The surface this binder covers is mostly oily, with a few polar landmarks. Helices supply leucines, alanines, aromatic residues and an exposed methionine-valine end, while a proline-rich loop offers backbone groups for hydrogen bonding. Two arginines add positive charge. The target is the mycothiol-dependent maleylpyruvate isomerase metal-binding domain-containing protein from Micrococcales, and the binder is a 74-residue minibinder built of helices. Structures and binding effects here are all computed, and only experiments could confirm them.

Target sequence: MVWQSIDVEREALADQLAQVDEAQWSTPSLCAGLTVREVLAHLTVSGAVSGPRWFAGVVRARFDFDKQVEDRLREQLGTSSSETLSRFRSTIGSRTSPPLPRLALLGEMVVHGEDIRRPLGLVRDYPAAALVALLRYYAGTNQVVIAKKRVRGLRLEAVDTGISLGEGDVVRGSTVALIMAMTGRSAYCAELTGPGVAELEARTS

Starting binder sequence: DEAELEQALSLALAVLSGDRSPEIQKQAKKLFNKINGIDPDNDDEEYQELVNDYDVENMGYFLLYMYIKRKLEQ

This is the structural model for those sequences.
């Protein structure tokens, strides 16, 4: 069940962030221009803003998606990092979502979870089924993030889950590293091997 | 394509006006999946469980959003 998987990821992230020092909340994330705190506020939006409200916000932003993201993020920051975390925790169990595929919401939890975890030195072993589903999803879409285009003409081989996708020069590594690289996080290319890595890295910069 | 955009509008309006007939939901889901790059014929059972969990009203808002966005880009 997708919602259970999303709540598992929500709880895991909240529990890890409850342990970080106050200064760590201002750490730059892998999502360019955003701190760890701001990325968490962004993740809170998906559980706090209904489809109709999301659509109204897009209209108010004159269909400027980046402005919509920024506006909704600012609403969820709160007055302190403690409040930012508290607002995020309150989404656990929520079935409110923006009008996106539920698999995209799970992808937001994993990808932005890594955007937070990696700069903080935190590690999570994600459920294999979620990673396989996300790899297939991102290989087929550019809607939430440009991912299909980045891996066009490459063969992805996930060594931990055993899945292979695509044709061409091989890019091999963990499923998480493949997902993160194809969604634009070039830092993960260092964890990948094969003749296709140089091309993938060039596409992520 | 233009025919696909007109289908998106028609399905969005039906869904958002409250039409929950099986045929409308099937067509809306099919178009929603196509636009989002979701493969409904992938034989991985866990993938299918993940992609078949959806909110009909949110599909309607997505299809309306996509229609308007692409019309504005023309």
């Amino acid at each position: 069940m997708v919602w259970q998987s999303i709540d598992v990821e929500r709880e895991a992230l909240a529990d890890q962030l409850a342990q970080v020092d106050e200064a760590q909340w201002s750490t730059p994330s892998l999502c360019a221009g955003l701190t760890v705190r701001e990325v968490l506020a962004h993740l809170t939006v998906s559980g706090a803003v209904s489809g109709p409200r999301w659509f109204a916000g897009v209209v108010r932003a004159r269909f400027d998606f980046d402005k919509q993201v920024e506006d909704r993020l600012r609403e969820q920051l709160g007055t302190s990092s403690s409040e930012t975390l508290s607002r995020f925790r309150s989404t656990i169990g929520s079935r409110t979502s923006p009008p996106l595929p539920r698999l995209a919401l799970l992808g937001e939890m994993v990808v932005h979870g890594e955007d937070i975890r990696r700069p903080l030195g935190l590690v999570r072993d994600y459920p294999a089924a979620a990673l396989v589903a996300l790899l297939r999803y991102y290989a087929g879409t550019n809607q939430v993030v440009i991912a299909k285009k980045r891996v066009r003409g490459l063969r992805l081989e996930a060594v931990d889950t055993g899945i292979s996708l695509g044709e061409g020069d091989v890019v091999r590594g963990s499923t998480v590293a493949l997902i993160m690289a194809m969604t634009g996080r070039s830092a993960y290319c260092a964890e990948l091997t094969g003749p296709g890595v140089a091309e993938l890295e060039a596409r992520t910069s | 394509d233009e025919a696909e955009l007109e289908q998106a509008l028609s399905l969005a309006l039906a869904v958002l006006s409250g039409d929950r007939s099986p045929e409308i939901q099937k067509q809306a889901k099919k178009l929603f999946n196509k636009i989002n790059g979701i493969d409904p014929d992938n034989d991985d059972e866990e993938y299918q469980e993940l992609v078949n969990d959806y909110d009909v009203e949110n599909m309607g808002y997505f299809l309306l959003y996509m229609y308007i966005k692409r019309k504005l880009e023309q």

In the starting model, binder helix 4 lies along target residues W54, F55, V58 and F63 and reaches the loop at S97–P99. Helix 3 faces V2, L103 and A133. Helix 2 and the loop after it meet P101, Y137, T141 and Q143. Each candidate below changes the baseline, which is the best design so far.

## Candidate 1: D53Y

The mutation D53Y, in the loop between binder helices 3 and 4, is predicted to bind worse, so the starting design stays the baseline. D53 sits against target residues V2 and R102. The model cannot place Y53 reliably, so its new contacts are unknown. A likely reason for the drop is charge: aspartate is negative and suits the positive R102, while tyrosine is neutral.

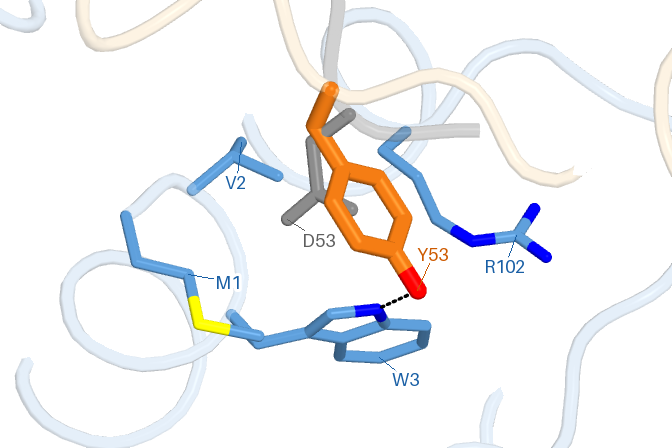
Close-up of D53Y, with the old side chain in gray, the new one in orange and target residues M1, V2, W3 and R102 in blue. These views use one predicted model apiece and draw its polar contacts as dashes; a bond that most other predictions lack is treated as absent in the text.

## Candidate 2: I35L

I35L, on binder helix 2, is predicted to be neutral, and the baseline is unchanged. In the baseline, the backbone of I35 hydrogen-bonds to target Q143; with L35, only a marginal contact with Q143 remains. Nearby, binder I38 loses Y137 and Y47 loses L103, while Y61 picks up G51. Isoleucine and leucine are similar in size and equally oily, which may be why so little changes overall.

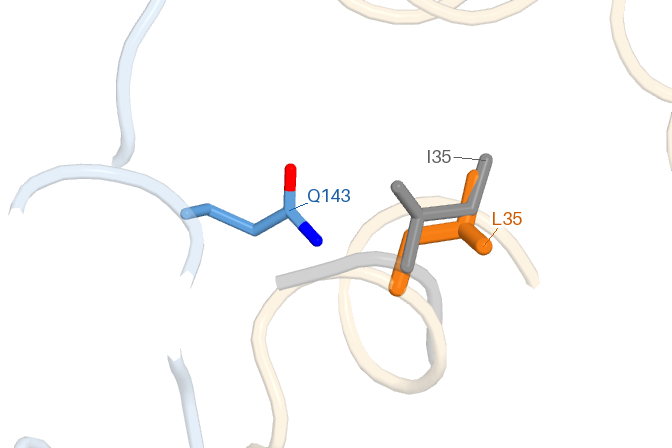
Close-up of I35L beside target residue Q143.

## Candidate 3: N58F

N58F, on binder helix 4, is strongly disfavored by the calculation, and the baseline stays. N58 is a polar anchor: its side chain hydrogen-bonds to the backbone of target S97 and P98 and to S97 itself, and it also rests on P99. The model gives no dependable position for F58. Phenylalanine's side chain cannot form hydrogen bonds of this kind, so losing them probably accounts for much of the damage.

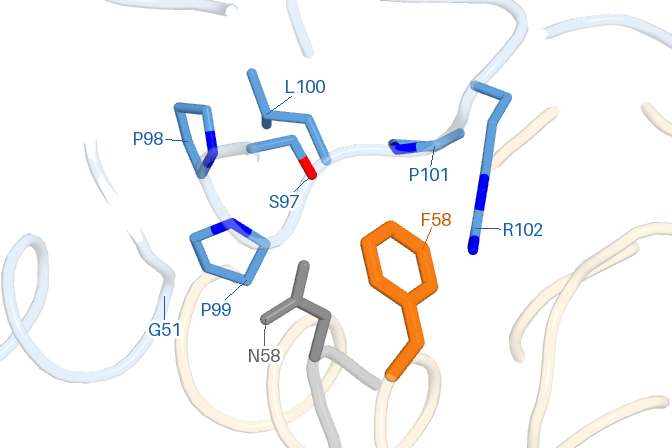
Close-up of N58F with target residues G51, S97, P98, P99, L100, P101 and R102.

## Candidate 4: F32M

For F32M, on binder helix 2, computed binding stays about level, and the starting design remains the baseline. F32 lies against target P101, whereas M32 makes only a slight contact with P99. The whole pose moves a little: binder N36 trades P101 for Q143, V51 reaches Y137, and the backbones of D53 and R102 form a hydrogen bond, while I38 loses P101 and Y47 loses L103. These gains and losses may roughly cancel.

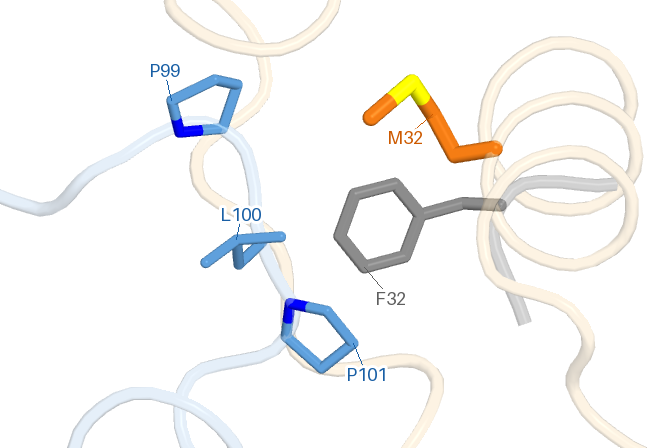
Close-up of F32M near target residues P99, L100 and P101.

## Candidate 5: L50F + Y65L

L50F, on binder helix 3, and Y65L, on helix 4, are together predicted to be beneficial, and the pair becomes the new baseline. L50 touches target V2, L103 and A133; F50 keeps all three and adds M1, L106 and A129. Y65 touches W54, F55, V58 and F63; L65 keeps F55 and V58, gives up the other two and meets F65. The larger oily side chain at position 50 suits this greasy patch and may explain the gain, but the two changes were not tested apart, so neither can take the credit.

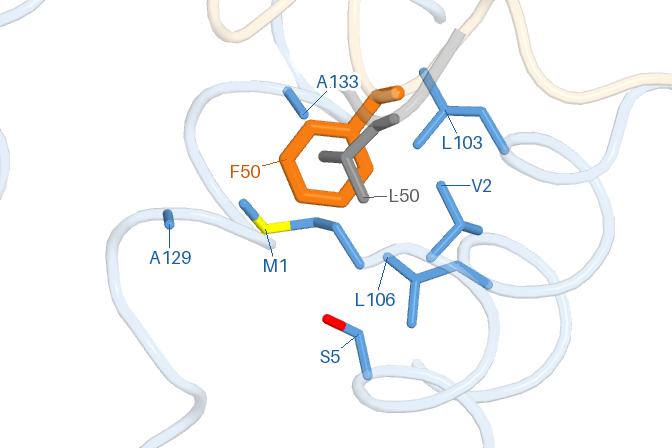
Close-up of the L50F change with target residues M1, V2, S5, L103, L106, A129 and A133.

## Candidate 6: Y61K

Y61K, on binder helix 4, is expected to hurt badly, so the L50F + Y65L design remains the baseline. Y61 nestles among target G51, P52, F55 and P99, a largely nonpolar setting. The position of K61 is uncertain in the model. Lysine replaces an aromatic ring with a flexible, positively charged chain, and that charge is probably a poor match for these neighbors.

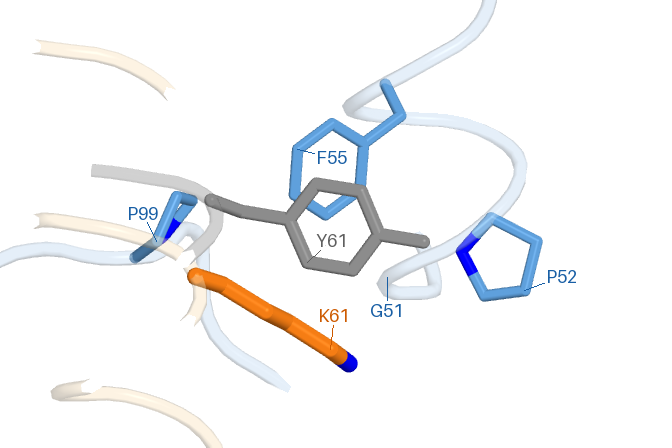
Close-up of Y61K with target residues G51, P52, F55 and P99.

## Candidate 7: F32I

F32I returns to helix 2, and here computed binding falls sharply; the baseline does not change. F32 rests on target P101, and the model offers no trustworthy placement for I32. The loss of the aromatic ring is a tempting explanation, but F32M also removes it and came out neutral, albeit on the earlier baseline. The contacts don't settle why isoleucine fares so much worse.

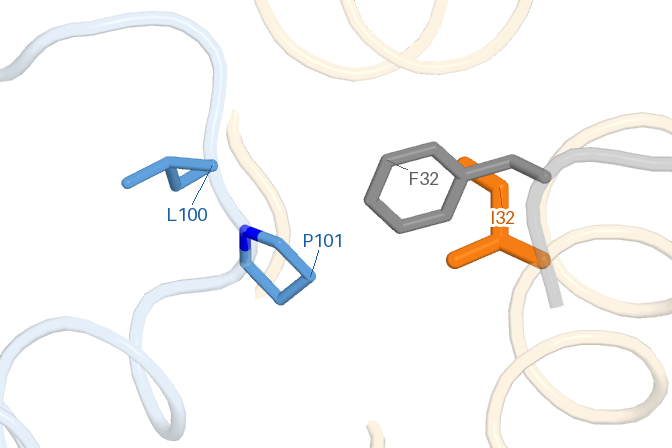
Close-up of F32I with target residues L100 and P101.

## Candidate 8: E46F

With E46F, on binder helix 3, predicted binding improves, and the mutation joins the baseline. E46 is charged and has only a faint contact with target A129. F46 settles against M1, A129, A130 and A133, and neighboring Y47 regains L103. Replacing a charged side chain with an oily aromatic one probably helps because this part of the target is itself nonpolar.

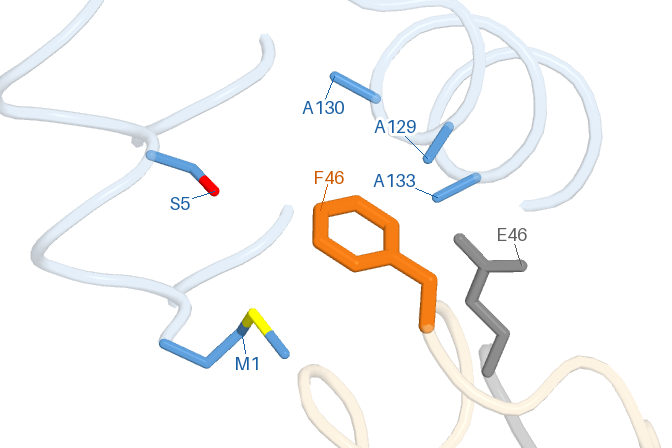
Close-up of E46F with target residues M1, S5, A129, A130 and A133.

## Candidate 9: D55A

D55A, in the loop leading into binder helix 4, is predicted to be strongly deleterious, and the E46F design stays the baseline. The contacts offer little explanation: both D55 and A55 only graze target R102. One tentative reading is that the negative charge of aspartate is useful near this positive arginine even without close contact.

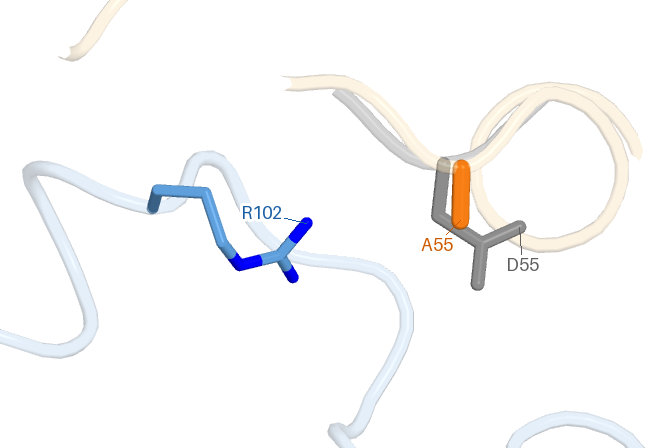
Close-up of D55A near target residue R102.

## Candidate 10: F46Y

The calculation heavily disfavors F46Y, a change at the helix 3 position altered two candidates earlier, and F46 stays in the baseline. F46 is surrounded by target M1, A129, A130 and A133. The model does not settle on a position for Y46. Tyrosine is nearly the same shape but carries a polar hydroxyl group, which may be unwelcome against such an oily patch.

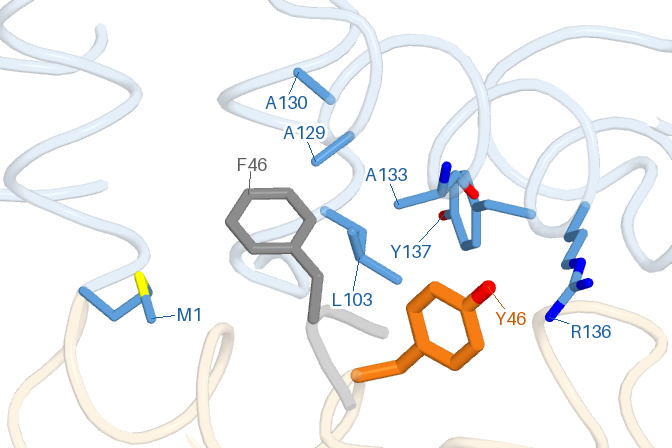
Close-up of F46Y, with the variant laid onto the earlier design's pose, and target residues M1, L103, A129, A130, A133, R136 and Y137.

## Candidate 11: Y47D

Y47D, next door on binder helix 3, is predicted to bind far worse, leaving the baseline as it was. Y47 lies against target L103 and A133. D47 gives up both but forms a salt bridge with R136, and nearby I35 reaches Q143 while the backbone of D53 hydrogen-bonds to R102. Even with these polar gains the prediction is poor, which suggests that the tyrosine's broad, largely nonpolar contact is worth more here than a new charge pair.

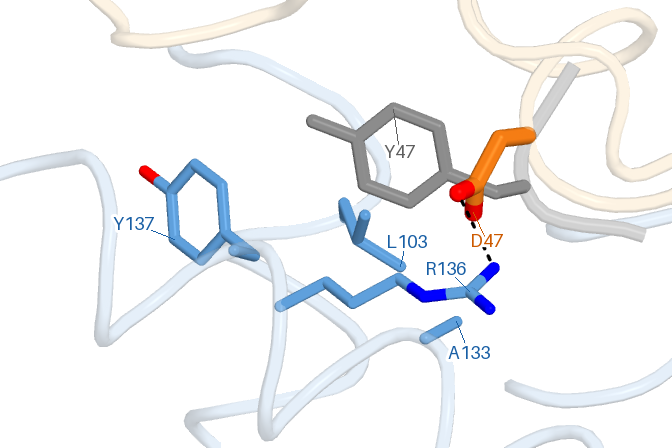
Close-up of Y47D with target residues L103, A133, R136 and Y137.

## Candidate 12: D55Y

D55Y, back in the loop before binder helix 4, is another change that computed binding tolerates very poorly, and the baseline holds. D55 makes only a fleeting contact with target R102, and Y55 has no well-defined position. Like alanine, tyrosine removes the negative charge, so both results fit the idea that charge matters here. With so little contact to go on, that remains a guess.

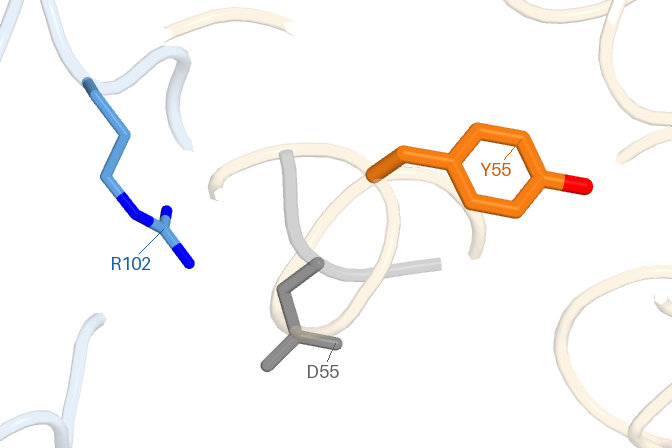
Close-up of D55Y, with the variant laid onto the earlier design's pose, near target residue R102.

## Candidate 13: N58Y + F62I

N58Y and F62I, both on binder helix 4, are jointly expected to hurt a great deal, and neither enters the baseline. N58 holds target S97 and P98 through hydrogen bonds and touches P99; F62 covers P99 and Q143. Neither replacement is placed with confidence. Losing the asparagine's hydrogen bonds may again be costly, as N58F suggests, but the share owed to F62I cannot be separated.

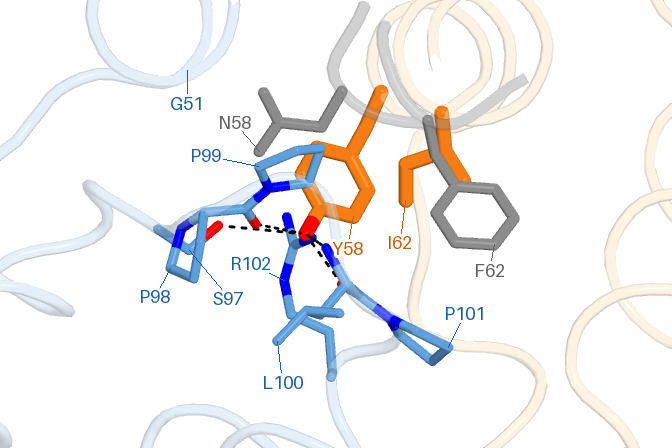
Close-up of N58Y and F62I with target residues G51, S97, P98, P99, L100, P101 and R102.

## Candidate 14: E45P

E45P, near the start of binder helix 3, is predicted to be beneficial by a wide margin and becomes part of the baseline. Neither E45 nor P45 has a lasting contact with the target, so any benefit must be indirect. Around it, binder D43 forms a salt bridge with R136, D44 also rests on R136, and F50 reaches I6, while E49 lets go of M1. Proline is rigid and often tolerated at the start of a helix, so it may help hold this segment in a favorable shape.

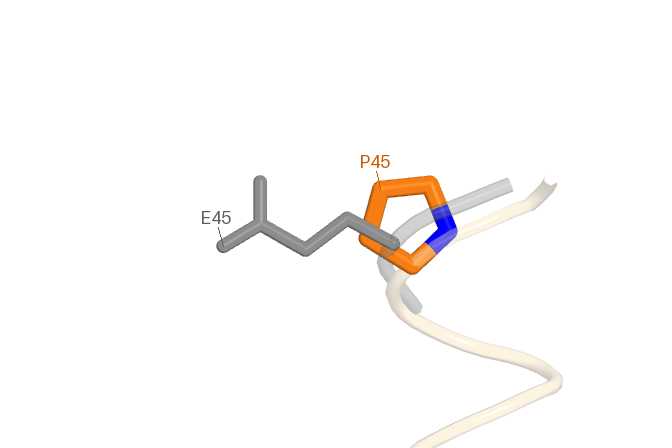
Close-up of E45P, where no target residue is close enough to be drawn.

## Candidate 15: I68V

I68V, on binder helix 4, is predicted to be neutral, and the E45P design remains the baseline. Both I68 and V68 rest on target F63; the only other change is that F46 loses A133. Valine is slightly smaller than isoleucine but just as nonpolar, which is probably why the swap matters so little.

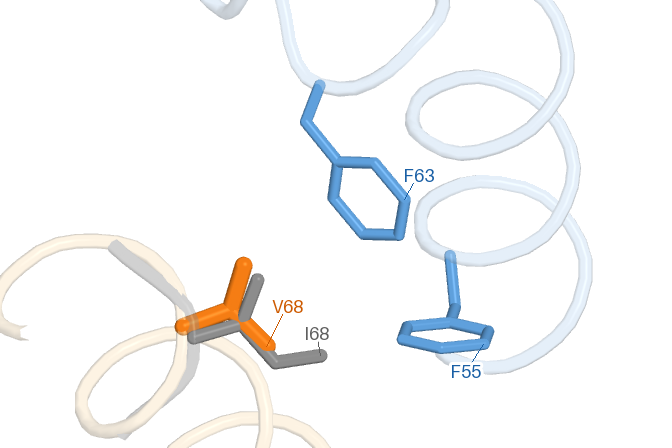
Close-up of I68V with target residues F55 and F63.

## Candidate 16: F50W

F50W, in the middle of binder helix 3, sends computed binding down sharply, and F50 is kept. F50 touches target V2, I6, R102, L103 and L106. W50 drops I6 and R102 but adds M1, S5, A130 and A133, so a lack of contact is not the problem. Elsewhere, though, D43 and D44 lose R136 and Y47 loses L103. Tryptophan is larger, and making room for it may disturb these neighbors.

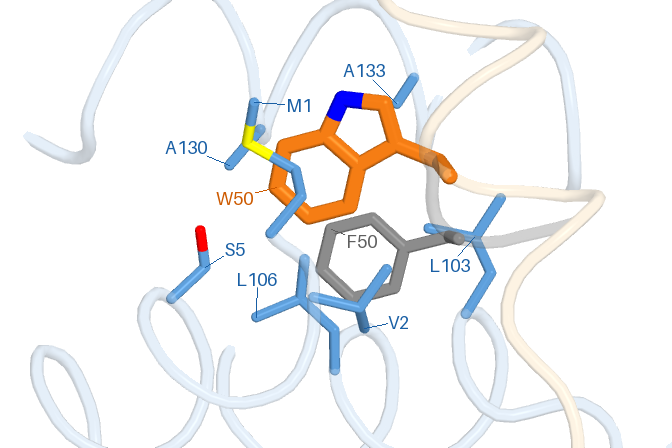
Close-up of F50W with target residues M1, V2, S5, L103, L106, A130 and A133.

## What this target wants from a binder

The best design overall is the E45P candidate, which carries L50F, Y65L, E46F and E45P. It is predicted to bind far better than the starting design.

Final binder sequence: DEAELEQALSLALAVLSGDRSPEIQKQAKKLFNKINGIDPDNDDPFYQEFVNDYDVENMGYFLLLMYIKRKLEQ

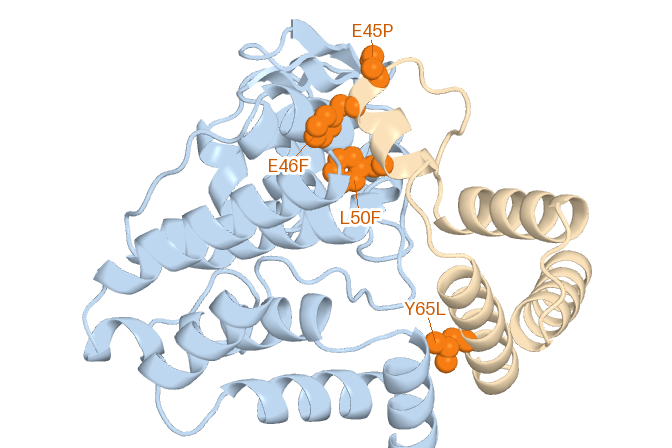
The whole final complex, with the target in pale blue, the binder in pale orange and the side chains that differ from the start shown as orange spheres.

The predictions favor an oily, aromatic face on binder helix 3. Position 46 does best with phenylalanine against A129, A130 and A133; glutamate and tyrosine both fare worse. Position 50 sits well as phenylalanine among V2, I6, L103 and L106, and tryptophan is disfavored, though the gain over leucine came together with Y65L. At position 47, tyrosine is preferred to aspartate.

On helix 4, N58 looks like the key polar anchor, bonding to the backbone of G51, S97 and P98 in the final model. Phenylalanine there is strongly disfavored, and tyrosine fails too, though only alongside F62I. Y61 suits its nonpolar pocket far better than lysine does. Position 68 needs only a modest oily side chain, since isoleucine and valine score alike.

Negative charge is favored near the arginines: D43 pairs with R136 and D53 with R102 in the final model, and replacing D53 or D55 is predicted to hurt, though the reason at D55 is unclear. Position 32 accepts phenylalanine or methionine but not isoleucine, for no evident reason. Finally, E45P is a reminder that a residue without target contacts can still matter, perhaps by shaping the segment around it.